Side-chain preferences of an antibody Fv directed at Anaplasma IF-3

The starting design was an antibody Fv modelled against a mostly helical surface of translation initiation factor IF-3 from Anaplasma, whose sequence here may represent a single domain.

Target: MSSIGQARSSSLKELKFRLNIEDNDYNIKLNNLKGFIEKGNKVKVSIRFVGRELQYKEVGLGILDRLVNDTEGVARPESSPRMDGNVMSMVFGSKGSGSSSSSLQ

Starting design: VH: QVQLVQSGAEVKKPGASVKVSCKASGYPFDISATNWMRQAPGQGLEWMGWILDDILLIKYADKFQGRVTFTLDTSISTAYMELSRLRSDDTAVYYCARSEEPFDPKLYWGQGTLVTVSS VL: DVVMTQSPLSLPVTLGQPASISCRSSQSVSYLNSYKRLHWYLQKPGQSPQLLIYKISNRDSGVPDRFSGSGSGTDFTLKISRVEAEDVGVYYCMQTIMLKPTFGQGTKLEIK

Computed backbone of the complex, before any changes:
Amino acid sequence: MSSIGQARSSSLKELKFRLNIEDNDYNIKLNNLKGFIEKGNKVKVSIRFVGRELQYKEVGLGILDRLVNDTEGVARPESSPRMDGNVMSMVFGSKGSGSSSSSLQ
Amino acid sequence: QVQLVQSGAEVKKPGASVKVSCKASGYPFDISATNWMRQAPGQGLEWMGWILDDILLIKYADKFQGRVTFTLDTSISTAYMELSRLRSDDTAVYYCARSEEPFDPKLYWGQGTLVTVSS
Amino acid sequence: DVVMTQSPLSLPVTLGQPASISCRSSQSVSYLNSYKRLHWYLQKPGQSPQLLIYKISNRDSGVPDRFSGSGSGTDFTLKISRVEAEDVGVYYCMQTIMLKPTFGQGTKLEIK
């Protein structure tokens, strides 16, 4: 039986990465990701591949690996990465996200 | 047939820099990545970084960040690794190795370049 | 950085006998479940390293089936069912997660 109490509104935020992202920009987006997760949002991370970059999908997977490592304790991926055309994406939720609504007791 | 030919052995003093070249032949240069590794005498392999040939994306191992620079001269199918502020524990054989895609474990290796750092 | 720790570092083996080399990582190398990023190399005396096993358990082309790899999480094993003279050299595990490969220290296999 679901609780009728007030549900928190959550939204899906998007953070866009380029394959050639520099460390400073990476850290800014990482901090934003953590902030969104801590406020109860989910975050879609998107990596757009341009032209010849499509030959280097493994580099995109490496960026996602780094994000998973750097968000340990705060967030977790909800699924494997997806590749749609030239965009690789993955959604992050909180470590307690999903069917754990009873954890609010 | 893919061949990687590296520049010859070098002897350097502490504080100097070394630039090792890696010339590719028998393989299209602009479709691969170039890795740089080293192996000190009697020691294991150490990854230094990689550069992607055709988009010039570079990653350095943390240990070498700030001391190493990778460059390419695509007109002569040659990659370069320059290591600065040399010290005696930089004595090693330096290797270039190329793969068809980043993180592809199948590598084609150069013959190695011995760099000796001594006073 | 992901630290790869091999054991043993020296492995004398009698011809025809089995050998086993372990590799432990400081964090999971298959974190994005379908992306197994642990590989094994052999550096024979006087040669550059050659790939043996990729993605934990897949033999590279031309590698004899006496070589096998296994493991998950942080613990990985390379096995040689019957050691032959040509197997002498230094064995390395290598991980490739987070865009920054790292090698184990190496295991020197010798015939005793």
């Amino acid at each position: 039986m679901s609780s009728i109490g007030q549900a928190r509104s959550s939204s899906l935020k998007e953070l866009k990465f380029r394959l050639n992202i520099e460390d400073n920009d990476y850290n800014i987006k990482l901090n934003n990701l953590k902030g969104f997760i801590e406020k109860g949002n989910k975050v879609k991370v998107s990596i757009r591949f341009v032209g010849r970059e499509l030959q280097y999908k493994e580099v995109g997977l490496g960026i996602l690996d780094r994000l998973v490592n750097d968000t340990e304790g705060v967030a977790r991926p909800e699924s494997s990465p997806r590749m749609d055309g030239n965009v690789m994406s993955m959604v992050f939720g909180s470590k307690g996200s999903g069917s754990s609504s009873s954890s609010l007791q | 047939q893919v061949q990687l030919v590296q520049s010859g052995a070098e002897v350097k003093k502490p504080g100097a820099s070394v630039k090792v070249s890696c010339k590719a032949s028998g393989y299209p240069f602009d479709i691969s990545a170039t890795n740089w590794m080293r192996q000190a005498p009697g020691q294991g392999l150490e990854w230094m970084g990689w550069i992607l040939d055709d988009i010039l994306l570079i990653k350095y191992a943390d240990k070498f960040q700030g001391r190493v620079t990778f460059t390419l001269d695509t007109s002569i199918s040659t990659a370069y690794m320059e290591l600065s502020r040399l010290r005696s524990d930089d004595t090693a054989v330096y290797y270039c190795a190329r793969s068809e895609e980043p993180f592809d474990p199948k590598l084609y290796w150069g013959q190695g370049t011995l760099v000796t750092v001594s006073s | 950085d992901v630290v790869m720790t091999q054991s043993p570092l020296s492995l004398p083996v009698t011809l025809g006998q089995p050998a086993s080399i372990s590799c432990r990582s400081s964090q999971s190398v298959s974190y994005l479940n379908s992306y197994k990023r642990l590989h094994w190399y052999l550096q024979k005396p006087g040669q550059s390293p050659q790939l043996l096993i990729y993605k934990i358990s897949n033999r590279d082309s031309g590698v004899p089936d006496r070589f096998s790899g296994s493991g998950s999480g942080t613990d990985f094993t390379l096995k040689i069912s019957r050691v032959e003279a040509e197997d002498v050299g230094v064995y390395y595990c290598m991980q490739t997660i987070m865009l920054k490969p790292t090698f184990g220290q190496g295991t020197k296999l010798e015939i005793k």

Numbering runs sequentially along each chain. Binder residues are marked heavy or light, and unmarked residues belong to the target. Heavy CDR-H2 and CDR-H3 gathered around Tyr56 and Val59, while light CDR-L1 and CDR-L3 lay along the stretch from Glu58 to Val68. Each candidate was made from, and compared with, the best design so far, termed the template. All structures and binding outcomes were computed, with no affinity measurements behind them.

1. Heavy p.Asp54Ser/p.Glu101Thr/p.Phe103Glu replaced an aspartate bonded to Arg52 and Tyr56, a glutamate without lasting contacts, and a phenylalanine resting on Glu58 and Val59. The candidate ranked worse. Heavy Ser54 kept Tyr56 but lost the Arg52 salt bridge, heavy Thr101 reached Glu58, and heavy Glu103 lay near Asp65. Exchanging aromatic packing for charge repulsion may have contributed.

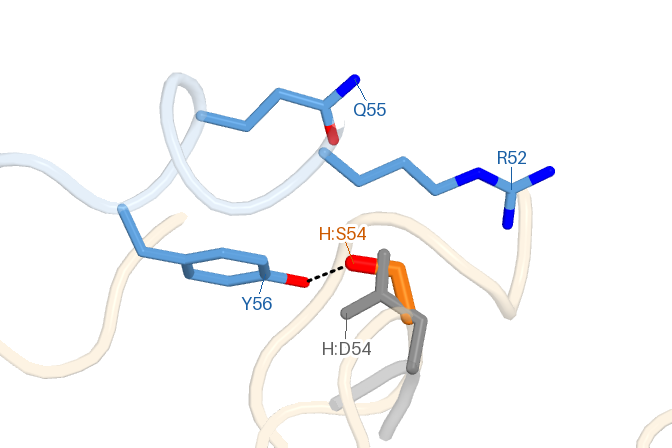
Heavy p.Asp54Ser is shown with Arg52, Gln55 and Tyr56, the old side chain gray, the new orange and target residues blue. These views use one predicted model apiece and draw its polar contacts as dashes; some don't hold up in repeat predictions, and the text doesn't count them.

2. Heavy p.Asp54Leu removed the same salt bridge to Arg52, and light p.Leu32Phe enlarged a residue touching Asp65. Predicted binding was improved, and this candidate became the template. Heavy Leu54 lay against Arg52 and Tyr56, heavy Asp30 took over the salt bridge, and light Phe32 met Val68. Added nonpolar contact at either site could explain the gain.

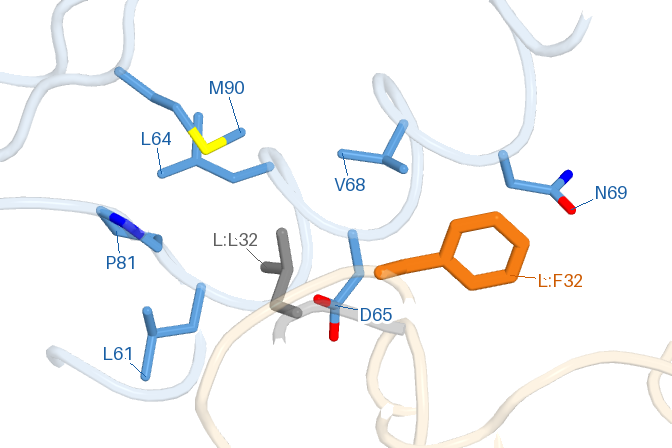
Light p.Leu32Phe is shown among Leu64, Asp65, Val68, Pro81 and Met90.

3. Heavy p.Leu52Gly and light p.Tyr35Trp altered residues that leaned on Tyr56 and Leu61, respectively. The pair scored below the template. Heavy Gly52 only grazed Tyr56, light Trp35 shifted to Asp65, and heavy Asp30 lost Arg52. Reduced hydrophobic cover for Tyr56 or Leu61 was a plausible cause.

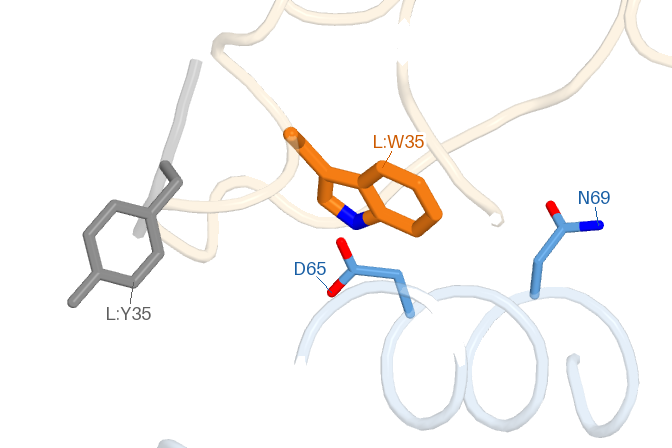
Light p.Tyr35Trp appears beside Asp65 and Asn69, with the old binder superimposed on the new pose.

4. Heavy p.Leu54Ala shortened a side chain contacting Arg52 and Tyr56, while light p.Met98His replaced one spanning Asp65, Arg66 and Asn69. Predicted binding was essentially unchanged, and the template was retained. Heavy Ala54 kept both partners and added a backbone hydrogen bond with Tyr56, and light His98 bonded to Asn69. These polar contacts may have offset the lost packing.

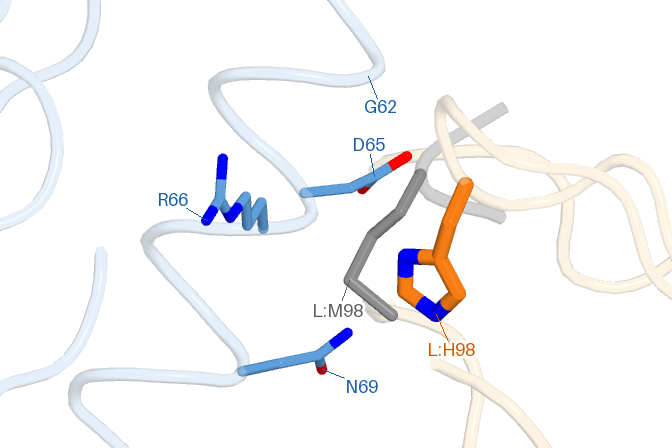
Light p.Met98His is drawn with Gly62, Asp65, Arg66 and Asn69.

5. Heavy p.Leu57Lys/p.Glu101Thr/p.Pro102Lys changed a leucine skimming Leu19, Asn20 and Val59, the unengaged glutamate, and a proline seated against Gln55 and Tyr56. The candidate ranked far worse. No reliable pose emerged, so contacts could not explain the result.

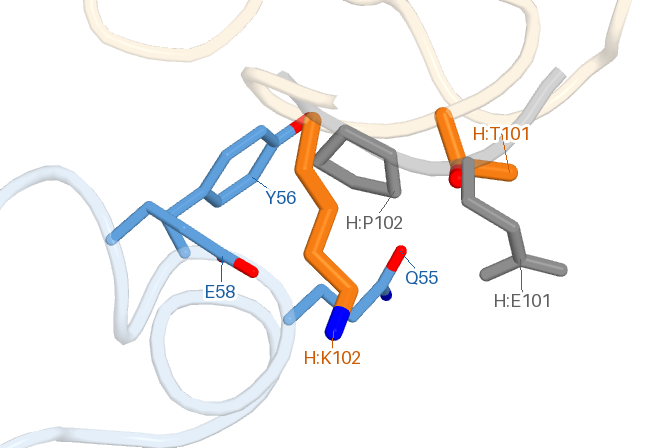
Heavy p.Glu101Thr/p.Pro102Lys is shown with Gln55, Tyr56 and Glu58.

6. Heavy p.Ser32Gly/p.Leu57Lys was combined with light p.Leu99Asn. The serine had no stable partner, heavy Leu57 made only glancing contacts, and light Leu99 rested on Glu58 and Val59. This candidate was predicted to bind far better and became the template. Heavy Gly32 formed a backbone hydrogen bond with Tyr56, heavy Lys57 bonded to the Leu19 backbone, and light Asn99 bonded to the Val59 backbone while fitting against Gly62. A closer fit with more main-chain bonding probably helped, although no mutation was isolated.

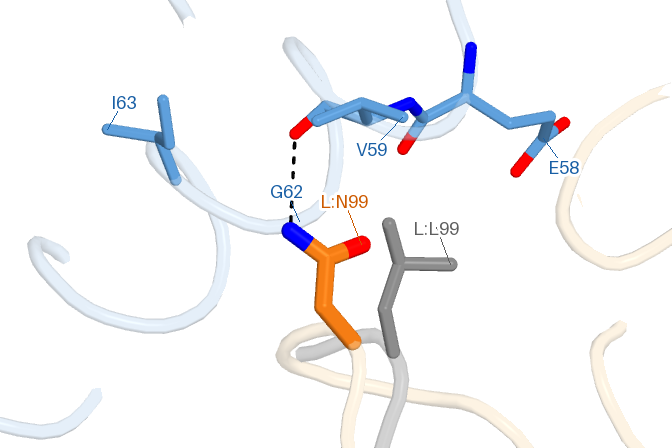
Light p.Leu99Asn appears with Glu58, Val59, Gly62 and Ile63.

7. Heavy p.Glu101Thr/p.Pro102Lys was applied to the new template, where the glutamate brushed Gln55 and the proline contacted Tyr56 and Val59. Predicted binding was greatly reduced, and the complex could not be placed with confidence. Because heavy Thr101 had allowed a defined pose in candidate 1, replacing the rigid, nonpolar proline with lysine was the likelier cause.

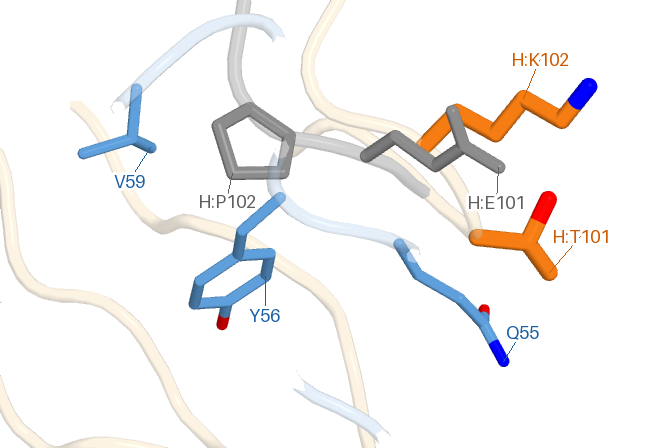
Heavy p.Glu101Thr/p.Pro102Lys is overlaid on the template's pose beside Gln55, Tyr56 and Val59.

8. Heavy p.Ile31Asp/p.Glu101Thr changed two neighbours of Gln55, and light p.Met98Arg replaced the methionine lying across Asp65, Arg66 and Asn69. The candidate scored below the template. Heavy Asp31 gained a salt bridge with Arg52, but light Arg98 lacked the former backbone bond with Asp65, and light Gln27 and light Tyr31 lost Asn69. The light-chain losses may have outweighed the new charge pair.

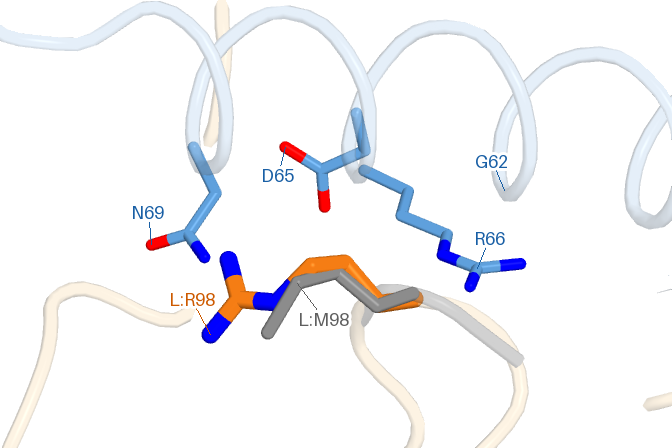
Light p.Met98Arg is shown beside Gly62, Asp65, Arg66 and Asn69.

9. Heavy p.Lys59Tyr removed a positive charge near Arg66, while light p.Met98Asn shortened the side chain covering Asp65, Arg66 and Asn69. The combination was predicted to bind worse. Light Asn98 made hydrogen bonds with those residues but packed only against Arg66, and heavy Tyr59 scarcely reached the target. The added bonds apparently did not compensate for lost packing, including that of heavy Pro102 on Tyr56.

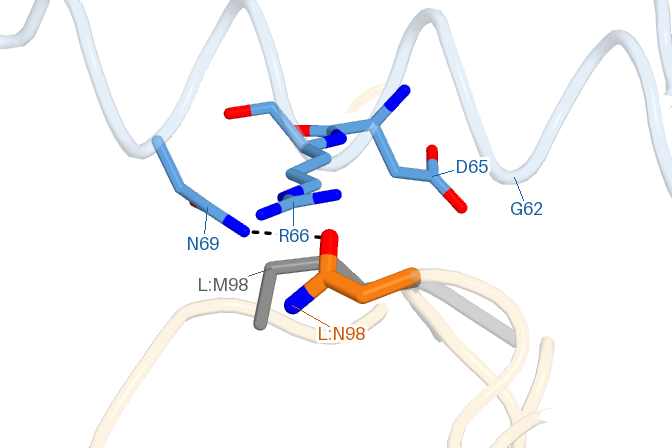
Light p.Met98Asn is drawn with Gly62, Asp65, Arg66 and Asn69.

10. Heavy p.Asp30Thr/p.Phe103Asp and light p.Met98Arg replaced the salt-bridge partner of Arg52, the ring on Glu58 and Val59, and the methionine over Asp65, Arg66 and Asn69. The candidate scored far below the template. Light Arg98 paired with Asp65, but heavy Thr30 hardly met Arg52 and heavy Asp103 sat against Glu58. As in candidate 1, an acid at heavy position 103 faced another acid, suggesting repulsion.

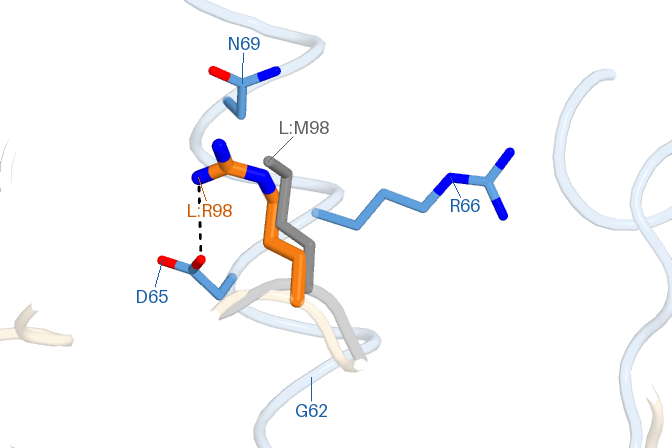
Light p.Met98Arg appears among Gly62, Asp65, Arg66 and Asn69.

11. Heavy p.Asp30Thr again removed the partner of Arg52, now with light p.Tyr31Arg, at a tyrosine contacting Asp65, Val68 and Asn69. The candidate ranked better, and both mutations entered the template. Light Arg31 preserved those contacts, including the hydrogen bond to Asn69, and took over the Asp65 salt bridge from light Arg37. Light Tyr35 also bonded to Asp65. This network seemed a likelier source of the gain than heavy Thr30, which only skimmed Arg52.

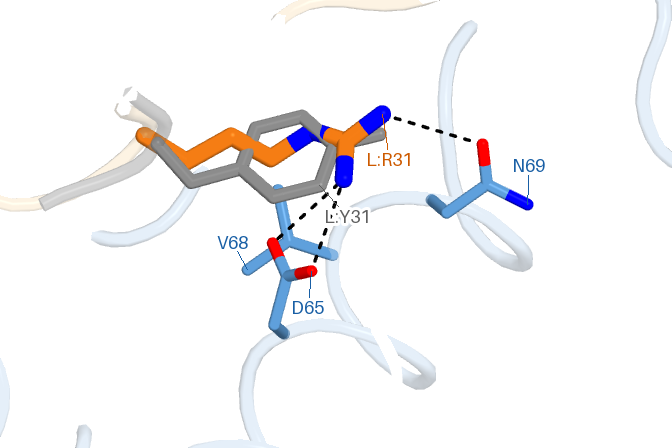
Light p.Tyr31Arg is shown with Asp65, Val68 and Asn69.

12. Heavy p.Ile31Met altered a residue against Arg52 and Gln55, and light p.Arg31Leu replaced the arginine bonded to Asp65 and Asn69. Predicted binding was reduced. Heavy Met31 added packing against Tyr56, but light Leu31 merely touched Asp65, and light Tyr35 lost its bond there. Dismantling the polar network probably cost more than the methionine supplied.

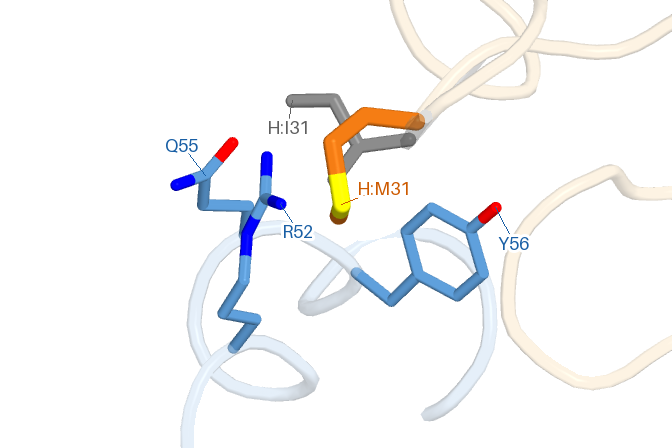
Heavy p.Ile31Met is drawn beside Arg52, Gln55 and Tyr56.

13. Heavy p.Leu52Val/p.Leu54Phe reshaped two leucines on Tyr56, while light p.Arg31Lys exchanged the arginine on Asp65, Val68 and Asn69 for another cation. The candidate ranked far worse. Both heavy residues retained Tyr56, although heavy Phe54 lost Glu53 and the backbone bond with Tyr56. Light Lys31 only brushed Val68, suggesting that charge alone could not reproduce the bonding of arginine's guanidinium group.

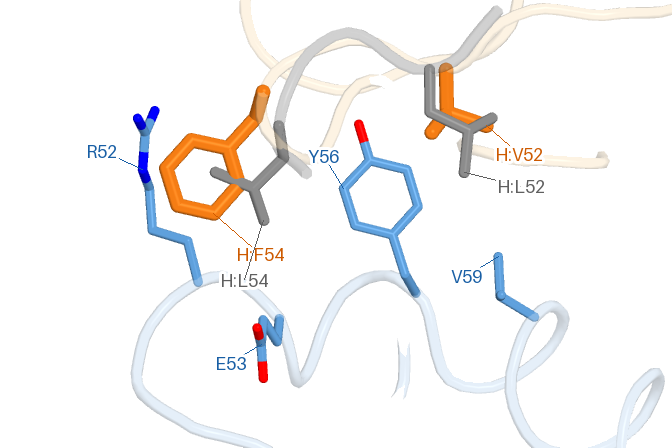
Heavy p.Leu52Val/p.Leu54Phe appears with Arg52, Glu53, Tyr56 and Val59.

14. Heavy p.Asp53Asn neutralised a residue at the fringe of Tyr56, and light p.Arg31Asn shortened the partner of Asp65. Predicted binding was sharply reduced. Heavy Asn53 gained a backbone bond with Tyr56 as heavy Ile31 lost its own. Light Asn31 kept Val68 and Asn69 but missed Asp65, which may account for much of the decline.

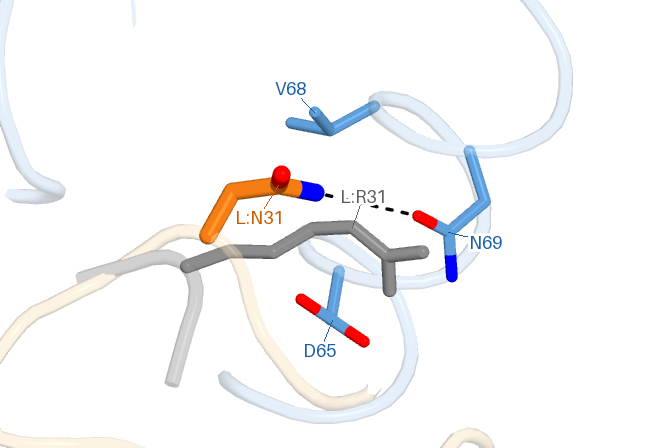
Light p.Arg31Asn is shown with Asp65, Val68 and Asn69.

15. Light p.Arg31His/p.Asn99His replaced the arginine bonded to Asp65 and Asn69 and the asparagine bonded to the Val59 backbone. The pair scored far below the template. Light His99 preserved the Val59 bond and reached Ile63, whereas light His31 retained only Val68. The contacts thus pointed again toward the loss around Asp65.

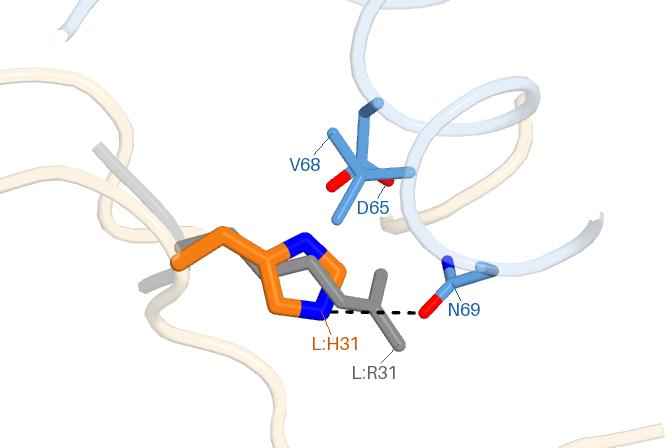
Light p.Arg31His is drawn beside Asp65, Val68 and Asn69.

16. Heavy p.Gly32Ser/p.Leu52Ile changed a glycine hydrogen-bonded to Tyr56 and a leucine lying against it. The candidate was predicted to bind far worse. Heavy Ile52 still met Tyr56, but backbone bonds at heavy positions 32 and 54 disappeared. Restoring serine may have crowded the site, in keeping with candidate 6, although isoleucine's branching could also have mattered.

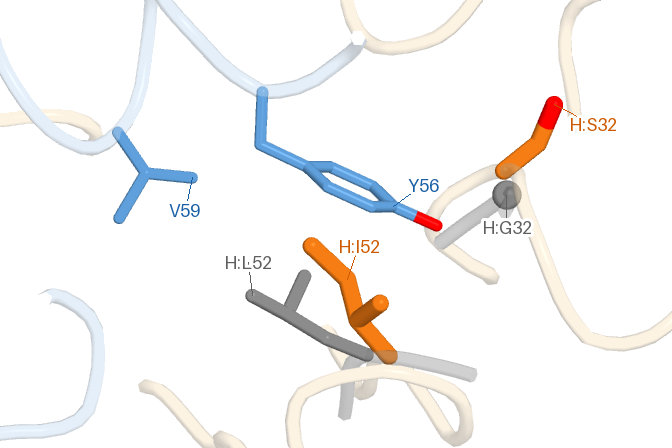
Heavy p.Gly32Ser/p.Leu52Ile is shown with Tyr56 and Val59.

17. Heavy p.Leu54Ile altered the leucine on Arg52, Glu53 and Tyr56, and light p.Arg37His replaced an arginine holding both the side chain and backbone of Glu58. This combination ranked far worse. Light His37 made no lasting contact, heavy Ile54 lost Glu53, and heavy Ile31 and heavy Gly32 lost their bonds with Tyr56. Histidine was probably too short and too weakly charged to hold Glu58, though both sites were disturbed.

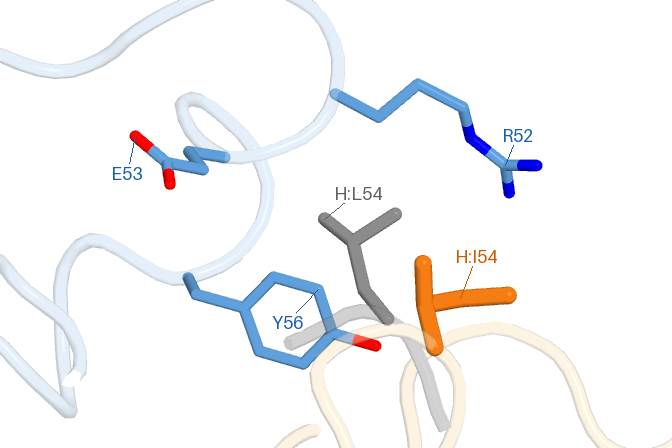
Heavy p.Leu54Ile appears beside Arg52, Glu53 and Tyr56.

18. Heavy p.Asp53Met changed a marginal neighbour of Tyr56, and light p.Asn99Glu replaced the amide bonded to the Val59 backbone. The candidate scored far below the template. Heavy Met53 remained peripheral, while heavy Ile31 and heavy Leu52 lost contacts with Tyr56. Light Glu99 gained a salt bridge with Arg66 but gave up Val59, presumably because a carboxylate cannot donate a hydrogen bond. Either loss could have been responsible.

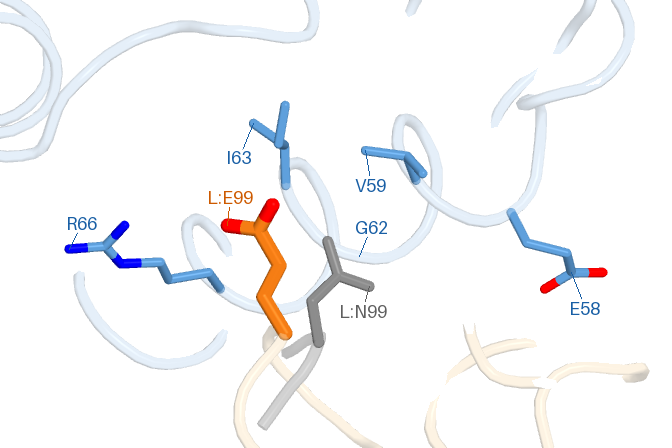
Light p.Asn99Glu is drawn with Glu58, Val59, Gly62, Ile63 and Arg66.

Candidate 11 was the best overall, carrying heavy p.Asp30Thr/p.Ser32Gly/p.Asp54Leu/p.Leu57Lys and light p.Tyr31Arg/p.Leu32Phe/p.Leu99Asn. It ranked far better than the starting design, and its interface was predicted with confidence.

Final design: VH: QVQLVQSGAEVKKPGASVKVSCKASGYPFTIGATNWMRQAPGQGLEWMGWILDLILKIKYADKFQGRVTFTLDTSISTAYMELSRLRSDDTAVYYCARSEEPFDPKLYWGQGTLVTVSS VL: DVVMTQSPLSLPVTLGQPASISCRSSQSVSRFNSYKRLHWYLQKPGQSPQLLIYKISNRDSGVPDRFSGSGSGTDFTLKISRVEAEDVGVYYCMQTIMNKPTFGQGTKLEIK

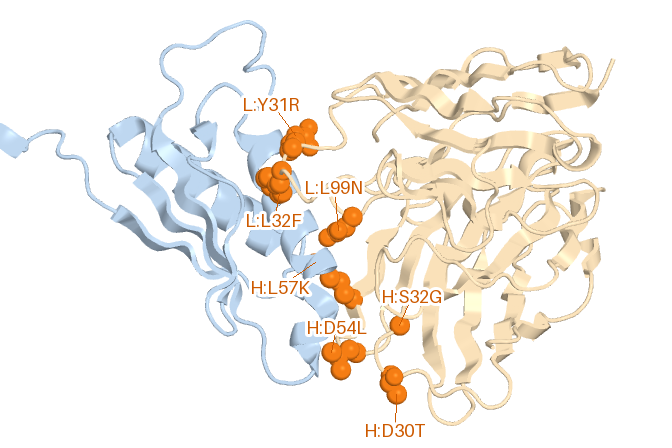
The final complex is shown with the target pale blue, the binder pale orange and side chains differing from the start as orange spheres.

Because mutations were always combined, preferences at single positions remained inferences. Around Tyr56, the predictions favored a close, largely nonpolar enclosure supported by backbone hydrogen bonds, built from heavy Ile31, heavy Gly32, heavy Leu52, heavy Leu54 and heavy Pro102. Alanine appeared tolerable at heavy position 54. Nearby, they favored an aromatic ring at heavy position 103 over Glu58 and Val59, and a long hydrogen-bond donor, heavy Lys57, reaching the backbone of Leu19 and Ile21.

Along the helix, the predictions favored arginines at light positions 31 and 37 for Asp65 and Glu58, with light Tyr35 also bonding to Asp65. Light Phe32 covered the hydrophobic patch of Leu64, Val68, Pro81 and Met90, flexible light Met98 spanned Asp65, Arg66 and Asn69, and the small amide of light Asn99 engaged the Val59 backbone. They disfavored designs with acids at heavy position 103 or light position 99, lysine in place of heavy Pro102, substitutes for either light arginine, or a new salt bridge gained at the expense of existing packing and backbone bonds.